The target is a JAB domain-containing protein from Pseudomonadota.

Target sequence: MMSFQLAAKQHALEQAPKESCGIVVNDEYYPCLNIADTPEDNFSIHPKDFLRARSKGKLQYIVHSHPLGQPVSEPDIIACKNTKIKWYIYLNTTDEWLIINP

Starting binder sequence: RFPSNFNLQVFFEDDDGDDRAVVVKFSKDDRTITVYLYDEDGDVVKKAERKVVSASKIRSVMKSLLKEVLKDYSEDYEEVMEALLEQFEELQ

A model of the two together, with the target as the first chain:
């Protein structure tokens, strides 16, 4: 498991039952505030957290969690294609990682 | 009938290579659409909002506010607008 996955997993466990979210910049995970109206079922990265982390280097990955172990959704697939970067999704219930490629 | 609250966002890179974010927020209680533009430091540099008289007006008000907020970003405007409208249509 890569070091950013360990930090992202810790963040996901802290935020449950809300979805955690964050980004990986220069191999480092930056936790971000989830500002979705229904954060137990959705995520929306606070622009301030995203932009501050993005300014530190190369944006590599978007990371979020599914606290109930939900599979990859159609909205996740569409959003990933729009970001043009790989996404990592942590499944709290099974301690597994799902990966979406753009 | 008005939808539930929503919060849509798009990140883009302007012509100078600076990262930006646009956020469209709808508050059902206030019946208000608010659009924010963030600079690369994560600070809000433009804000526009309008109360909507009916749910059928949400899309047109959203477009009008986006046009106002993005007027200095004419080259990015179409792509950003299209992405946000796509997200809005997914809510329907």
């Amino acid at each position: 498991m890569m070091s950013f996955q360990l930090a992202a997993k810790q963040h996901a466990l802290e935020q449950a039952p809300k979805e955690s979210c964050g980004i990986v910049v220069n191999d480092e995970y930056y936790p971000c505030l989830n500002i979705a109206d229904t954060p137990e079922d959705n995520f929306s990265i606070h622009p301030k957290d995203f932009l501050r982390a993005r300014s530190k280097g190369k944006l590599q990955y978007i990371v979020h969690s599914h606290p109930l172990g939900q599979p990859v959704s159609e909205p996740d697939i569409i959003a990933c294609k729009n970001t043009k970067i790989k996404w990592y999704i942590y499944l709290n219930t099974t301690d597994e990682w799902l990966i979406i490629n753009p | 009938r008005f939808p539930s609250n929503f919060n849509l966002q798009v990140f883009f890179e302007d012509d100078d290579g600076d990262d930006r974010a646009v956020v469209v927020k709808f508050s059902k209680d206030d019946r208000t659409i608010t659009v924010y533009l963030y600079d690369e430091d994560g600070d809000v540099v433009k804000k526009a909002e309008r109360k909507v008289v009916s749910a059928s007006k949400i899309r047109s008000v959203m477009k009008s506010l986006l046009k106002e907020v993005l007027k200095d970003y004419s080259e990015d405007y179409e792509e950003v607008m299209e992405a946000l409208l796509e997200q809005f249509e997914e809510l329907q």

Every structure and binding effect described here comes from computation, not measurement.

The first variant makes the swaps F11V and A21Y in the starting binder, our template. F11, on the first strand, packs against target P47 and F50, while A21, on the second, rests against target P47. Benchmarked against the template, the variant ranks lower for predicted binding. No reliable bound pose emerges. Valine may leave a gap and tyrosine may crowd its surroundings, but paired swaps cannot be judged separately.

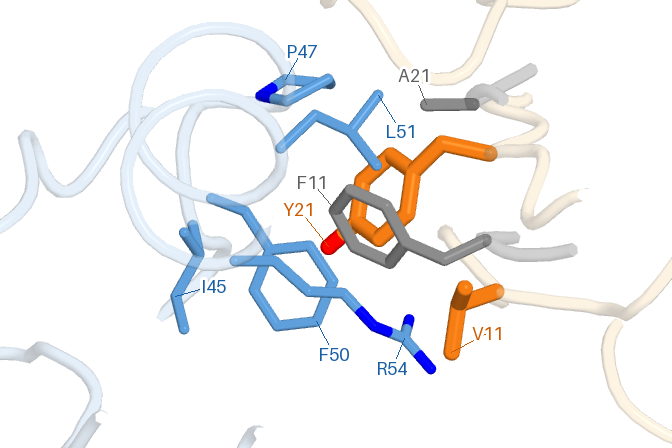
F11V and A21Y near target P47, F50 and L51, with old side chains gray, new ones orange and target residues blue. These views use one predicted model apiece and draw its polar contacts as dashes; some don't hold up in repeat predictions, and the text doesn't count them.

Next come N5Q and Y38R. Loop residue N5 lies against target D37, and Y38, on the third strand, against target P47. Next to the template, this variant is predicted to bind worse. Its placement is uncertain. Aromatic rings stack well on proline, so a flexible, charged arginine may be a poor substitute.

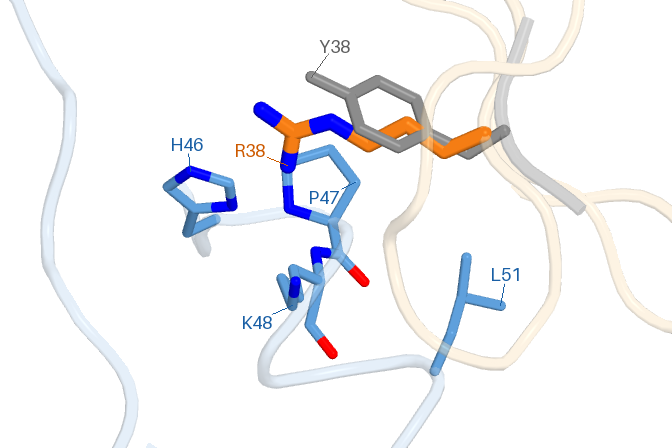
Y38R, laid onto the template's pose, near target H46, P47 and K48.

D39M and E40K replace acidic loop residues that only graze target L51. Following these swaps, predicted binding is reduced. The model settles on no clear pose, and such faint original contacts do not explain the loss.

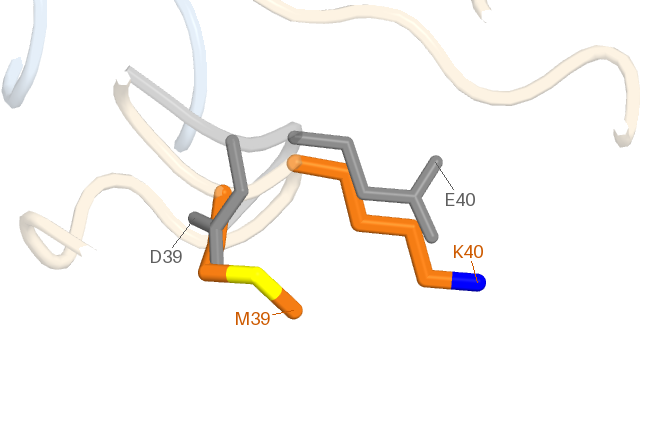
E40K and D39M, with no target residue close enough to be drawn.

Q9M is paired with G42Q. Q9, on the first strand, hydrogen-bonds to target S44 and the backbone of target I45, while loop residue G42 brushes target K48 and L51. Under these swaps, the interface is expected to weaken. No dependable pose is found. Methionine cannot reproduce the amide's hydrogen bonds, and losing glycine may also strain the loop.

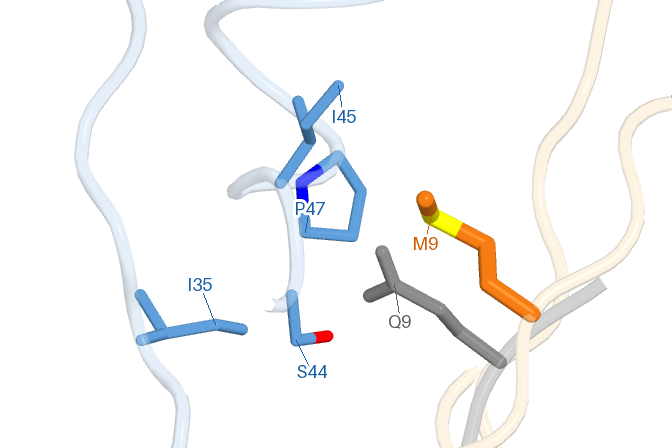
Q9M near target S44, I45 and P47.

Y38W and D76R change the ring on target P47 and a second-helix residue with no steady target contact. Once they are made, the binder is predicted to grip more tightly, and this variant becomes the template. W38 covers target H46 as well as P47. Binder N7 gains a backbone hydrogen bond to target S44, and Q9 now packs against target S44 and I45. The broader ring is the likelier cause, since R76 makes no lasting contact either, though the swaps are not separated.

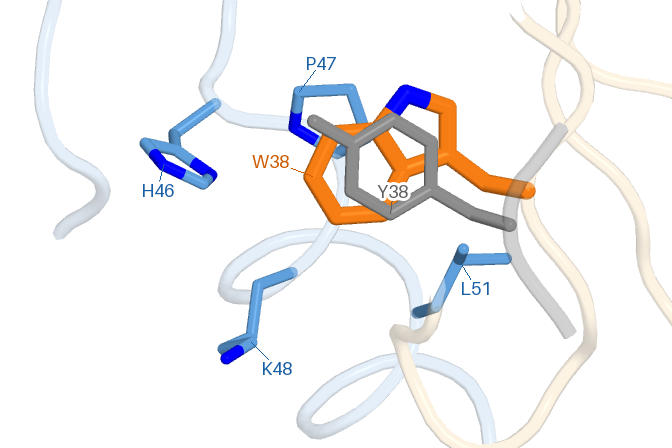
Y38W near target H46, P47 and K48.

F11W and E40F enlarge the ring against target P47 and F50 and replace the glutamate that skims target L51. Compared with the template, the variant ranks far lower for predicted binding. It has no trustworthy pose. Tryptophan may be too big for this site, although E40F could also be responsible.

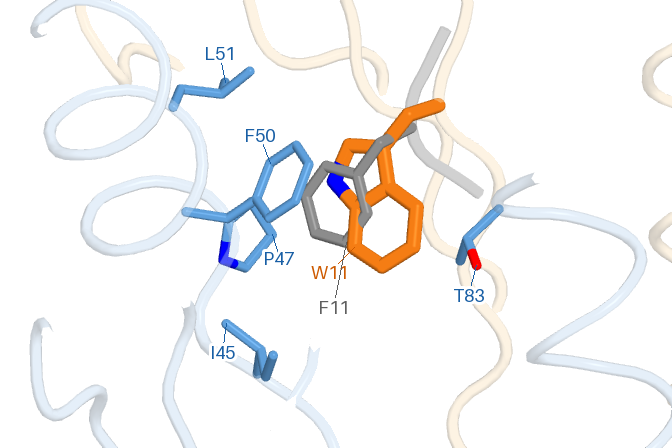
F11W near target P47, F50 and L51.

W38F alone shrinks the ring lying over target H46 and P47. This variant is predicted to bind worse than the template. F38 keeps target P47 but loses H46, and the recently gained N7 bond and Q9 packing disappear. Q9 regains its hydrogen bond to target S44 and F11 reaches target L51, evidently without compensating. Tryptophan's breadth probably helps seat the first strand as well.

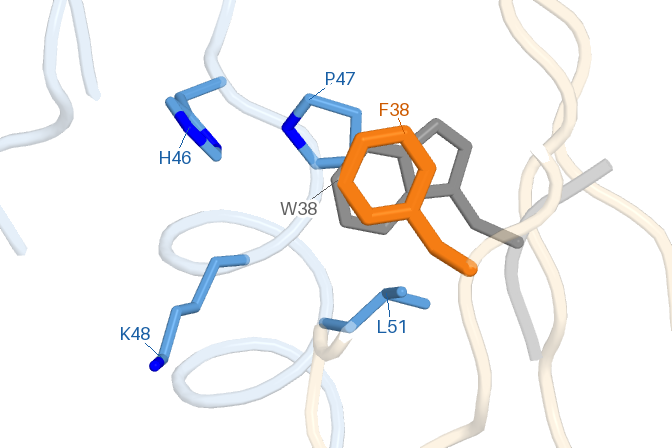
W38F near target H46, P47 and K48.

F11I comes with E90M. F11 sits against target P47 and F50, while E90, on the second helix, touches target I78 and the like-charged E74. Following these swaps, predicted binding falls sharply. The pose is unresolved. Removing a charge repulsion ought to help, so suspicion falls on branched isoleucine as a substitute for a flat ring, without clearing methionine.

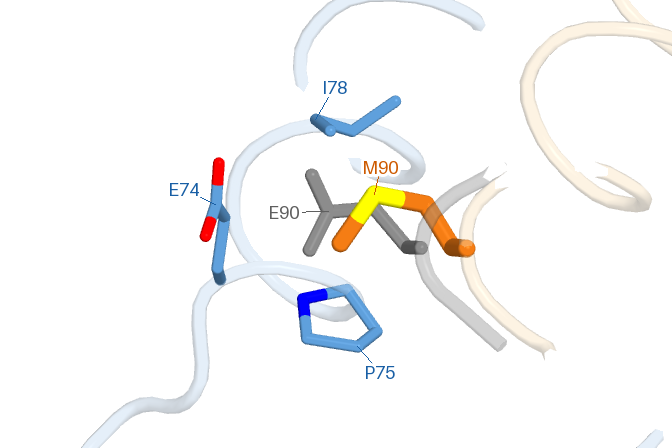
E90M near target E74, P75 and I78.

A21P and E40L alter residues at the fringe of the contact: A21 now only brushes target P47 and L51, and E40 grazes target L51. Under these swaps, the modelled interface becomes much weaker. No convincing pose remains. Proline lacks a backbone NH and may disrupt the second strand.

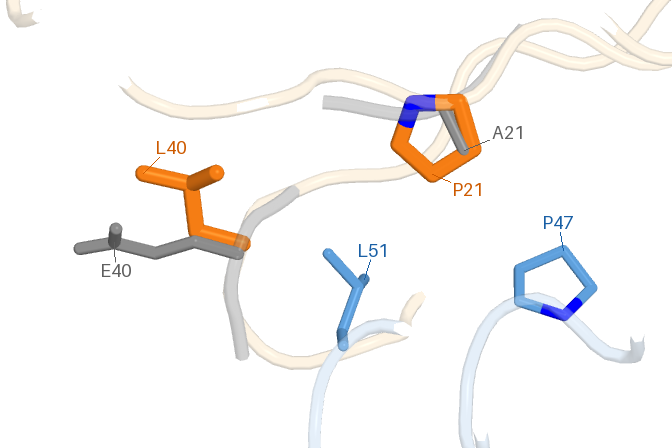
A21P and E40L near target P47 and L51.

A21R changes that same alanine, at the edge of target P47 and L51, on its own. Once it is made, the binder is expected to grip far more loosely. The model cannot place it with confidence. Together with the tyrosine and proline variants, this suggests that position 21 needs a small residue compatible with a strand.

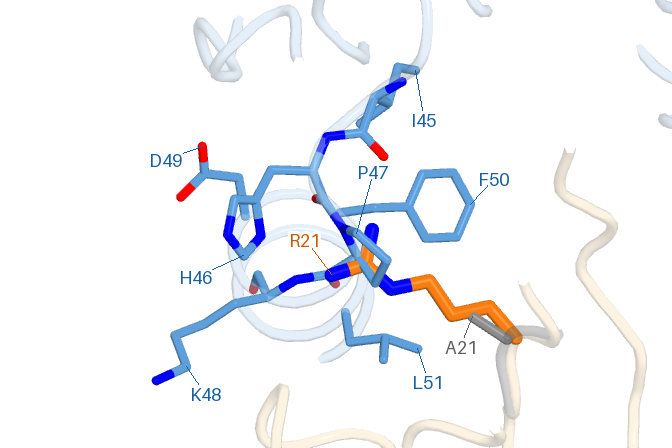
A21R, laid onto the template's pose, near target P47, F50 and L51.

D19E lengthens a second-strand side chain that packs against target R54 and forms a salt bridge with it. Benchmarked against the template, the variant ranks far lower for predicted binding. No reliable pose survives. Since the charge is unchanged, aspartate's shorter reach probably matters, either for the salt bridge or for the binder's local shape.

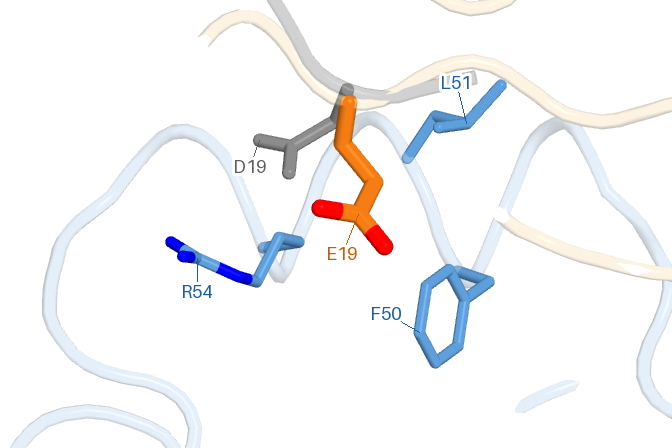
D19E near target F50, L51 and R54.

Q9N is combined with G42Q. Q9 packs against target S44 and I45 and hydrogen-bonds to the latter's backbone, while G42 skirts target K48 and L51. Next to the template, this variant is predicted to bind much worse. Its position on the target is unclear. Asparagine keeps the amide but may fall short of the backbone. However, both Q9 variants carry G42Q, which could account for either result.

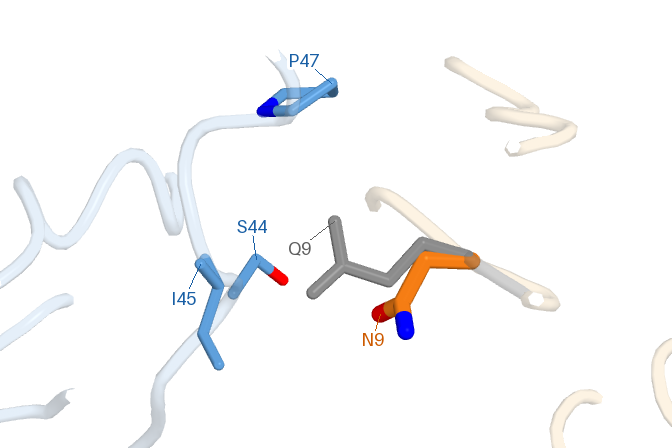
Q9N, laid onto the template's pose, near target S44, I45 and P47.

F11D and G42S replace the ring on target P47 and F50 and the glycine near target K48 and L51. Following these swaps, predicted binding is greatly reduced. No credible pose appears. Burying a charge against nonpolar residues is costly. Smaller, larger and charged replacements all point to a preference for phenylalanine, though each comes with a second swap.

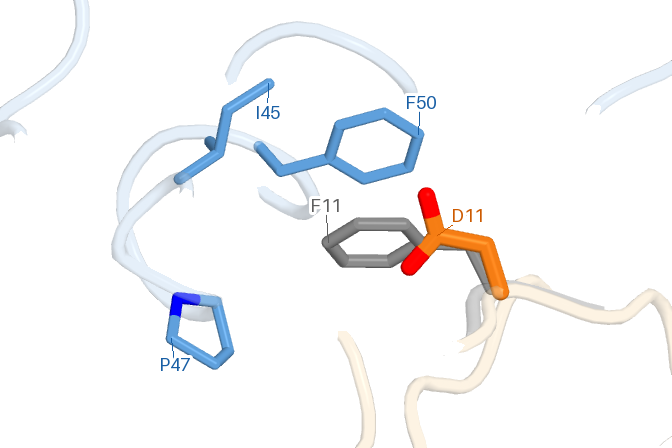
F11D, laid onto the template's pose, near target I45, P47 and F50.

Q87L changes a second-helix glutamine that lightly touches target I78 and N82. Under this swap, the interface is predicted to strengthen, and the variant becomes the template. L87 packs against target I78. Leucine suits a helix and probably covers this nonpolar side chain better than a polar amide does.

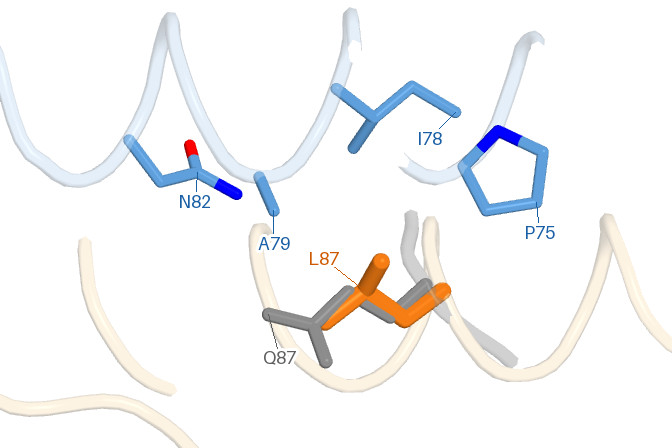
Q87L near target I78, A79 and N82.

N7L and D19L replace the first-strand residue whose backbone bonds to target S44 and the aspartate paired with target R54. Once both are made, the binder is expected to hold on far more loosely. There is no well-defined pose. Leucine cannot form the salt bridge, whereas a backbone bond can survive a side-chain change, so D19L is the stronger suspect.

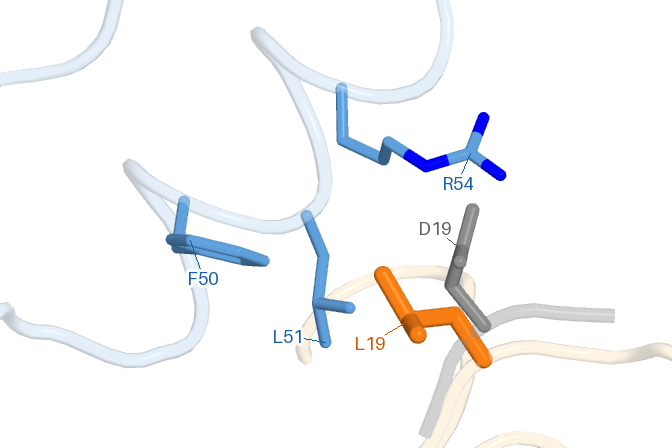
D19L near target F50, L51 and R54.

D39Y and E40V revisit the loop residues that skim target L51. Against the template, the variant ranks far lower for predicted binding. Its placement is unreliable, and the contacts again offer little explanation. Every variant that loses E40 fares poorly, hinting at a role in loop shape or overall charge, but none changes it alone.

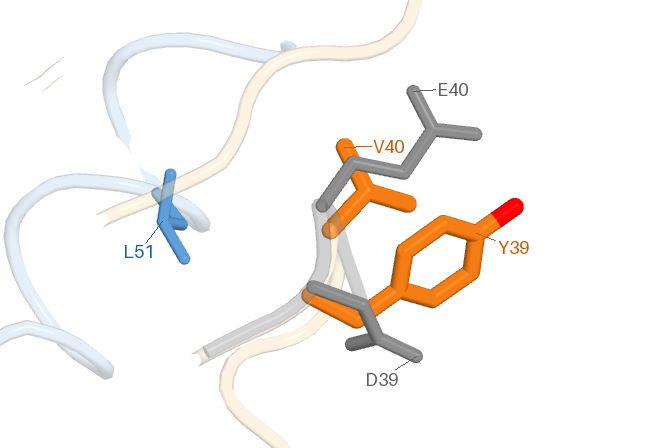
D39Y and E40V near target L51.

N7I is paired with A83N. N7 has its backbone bond to target S44, and A83, on the second helix, rests against target N82. This variant is predicted to bind better and becomes the template. I7 packs against target I35 and S44 in place of that bond, and N83 keeps its packing on target N82 while adding a backbone hydrogen bond. Binder N5 also gains a hydrogen bond to target D37, and L87 reaches target A79. Either swap could contribute. The tolerance for a nonpolar residue at position 7 also adds to the suspicion of D19L.

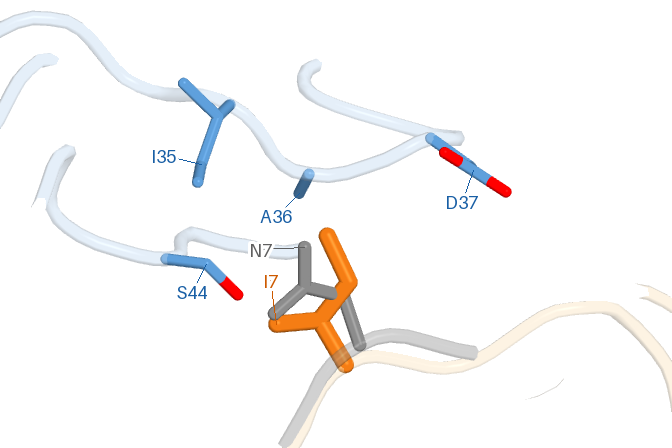
N7I near target I35, D37 and S44.

E90A trims the glutamate that now lies against target E74, P75 and I78. Following this swap, predicted binding is enhanced, and the variant becomes the template. A90 touches only target P75. Relief from repulsion by target E74 probably outweighs the lost packing. Methionine also removes that charge, so its earlier result may reflect its bulk or the accompanying F11I.

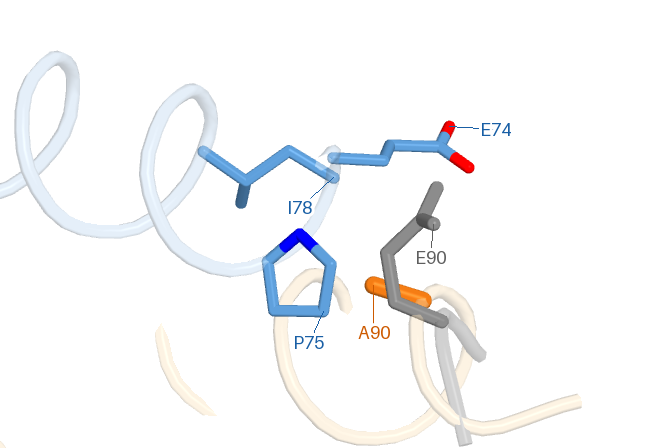
E90A near target E74, P75 and I78.

R1Q and V80L change the N-terminal residue and a second-helix valine, neither in steady contact with the target. Under these swaps, the modelled interface is about as strong as before, and the template stays. The new residues also make no lasting contact, which fits the lack of effect.

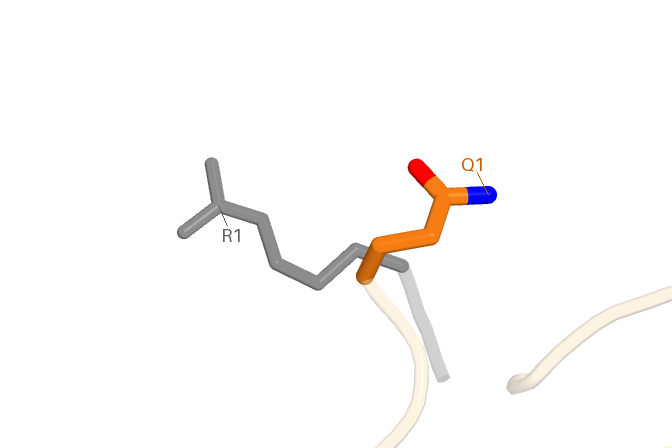
R1Q, with no target residue close enough to be drawn.

The best design overall carries Y38W, D76R, Q87L, N7I, A83N and E90A. It is predicted to bind far better than the starting binder, with a confidently modelled interface.

Final binder sequence: RFPSNFILQVFFEDDDGDDRAVVVKFSKDDRTITVYLWDEDGDVVKKAERKVVSASKIRSVMKSLLKEVLKDYSERYEEVMENLLELFEALQ

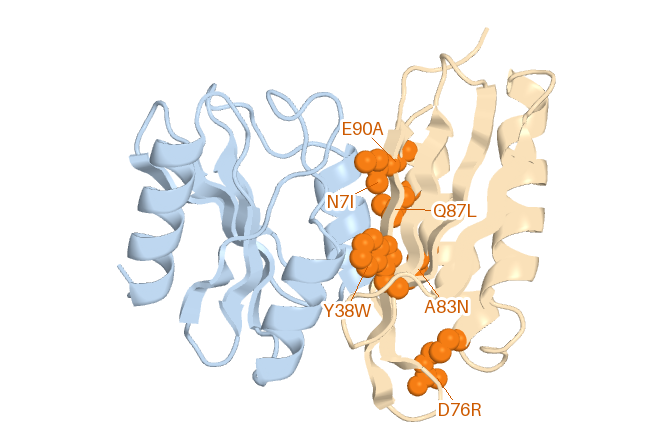
The final complex, with the target pale blue, the binder pale orange and side chains that differ from the start as orange spheres.

The predictions favor a binder that sets aromatic rings around target P47: tryptophan at position 38, also covering target H46, and probably phenylalanine at 11, reaching target F50. Nearby, they favor a small alanine at 21 and aspartate at 19 for target R54. The best design also uses isoleucine at 7 against target I35, glutamine at 9 to bond with the backbone of target I45, and asparagine at 5 for target D37, though none is tested alone.

On the second helix, the predictions favor leucine at 87 against target I78 and A79, and a small, uncharged residue at 90 against target P75, with N83 meeting target N82. Binder E13, E79 and E86 form modelled salt bridges with target R54, K84 and K81, respectively, but are never varied. The predictions argue against negative charge beside target E74, bulk or proline at 21, a smaller ring at 38 and even a conservative swap at 19. With less certainty, they also discourage replacing Q9, F11 or loop residues D39, E40 and G42.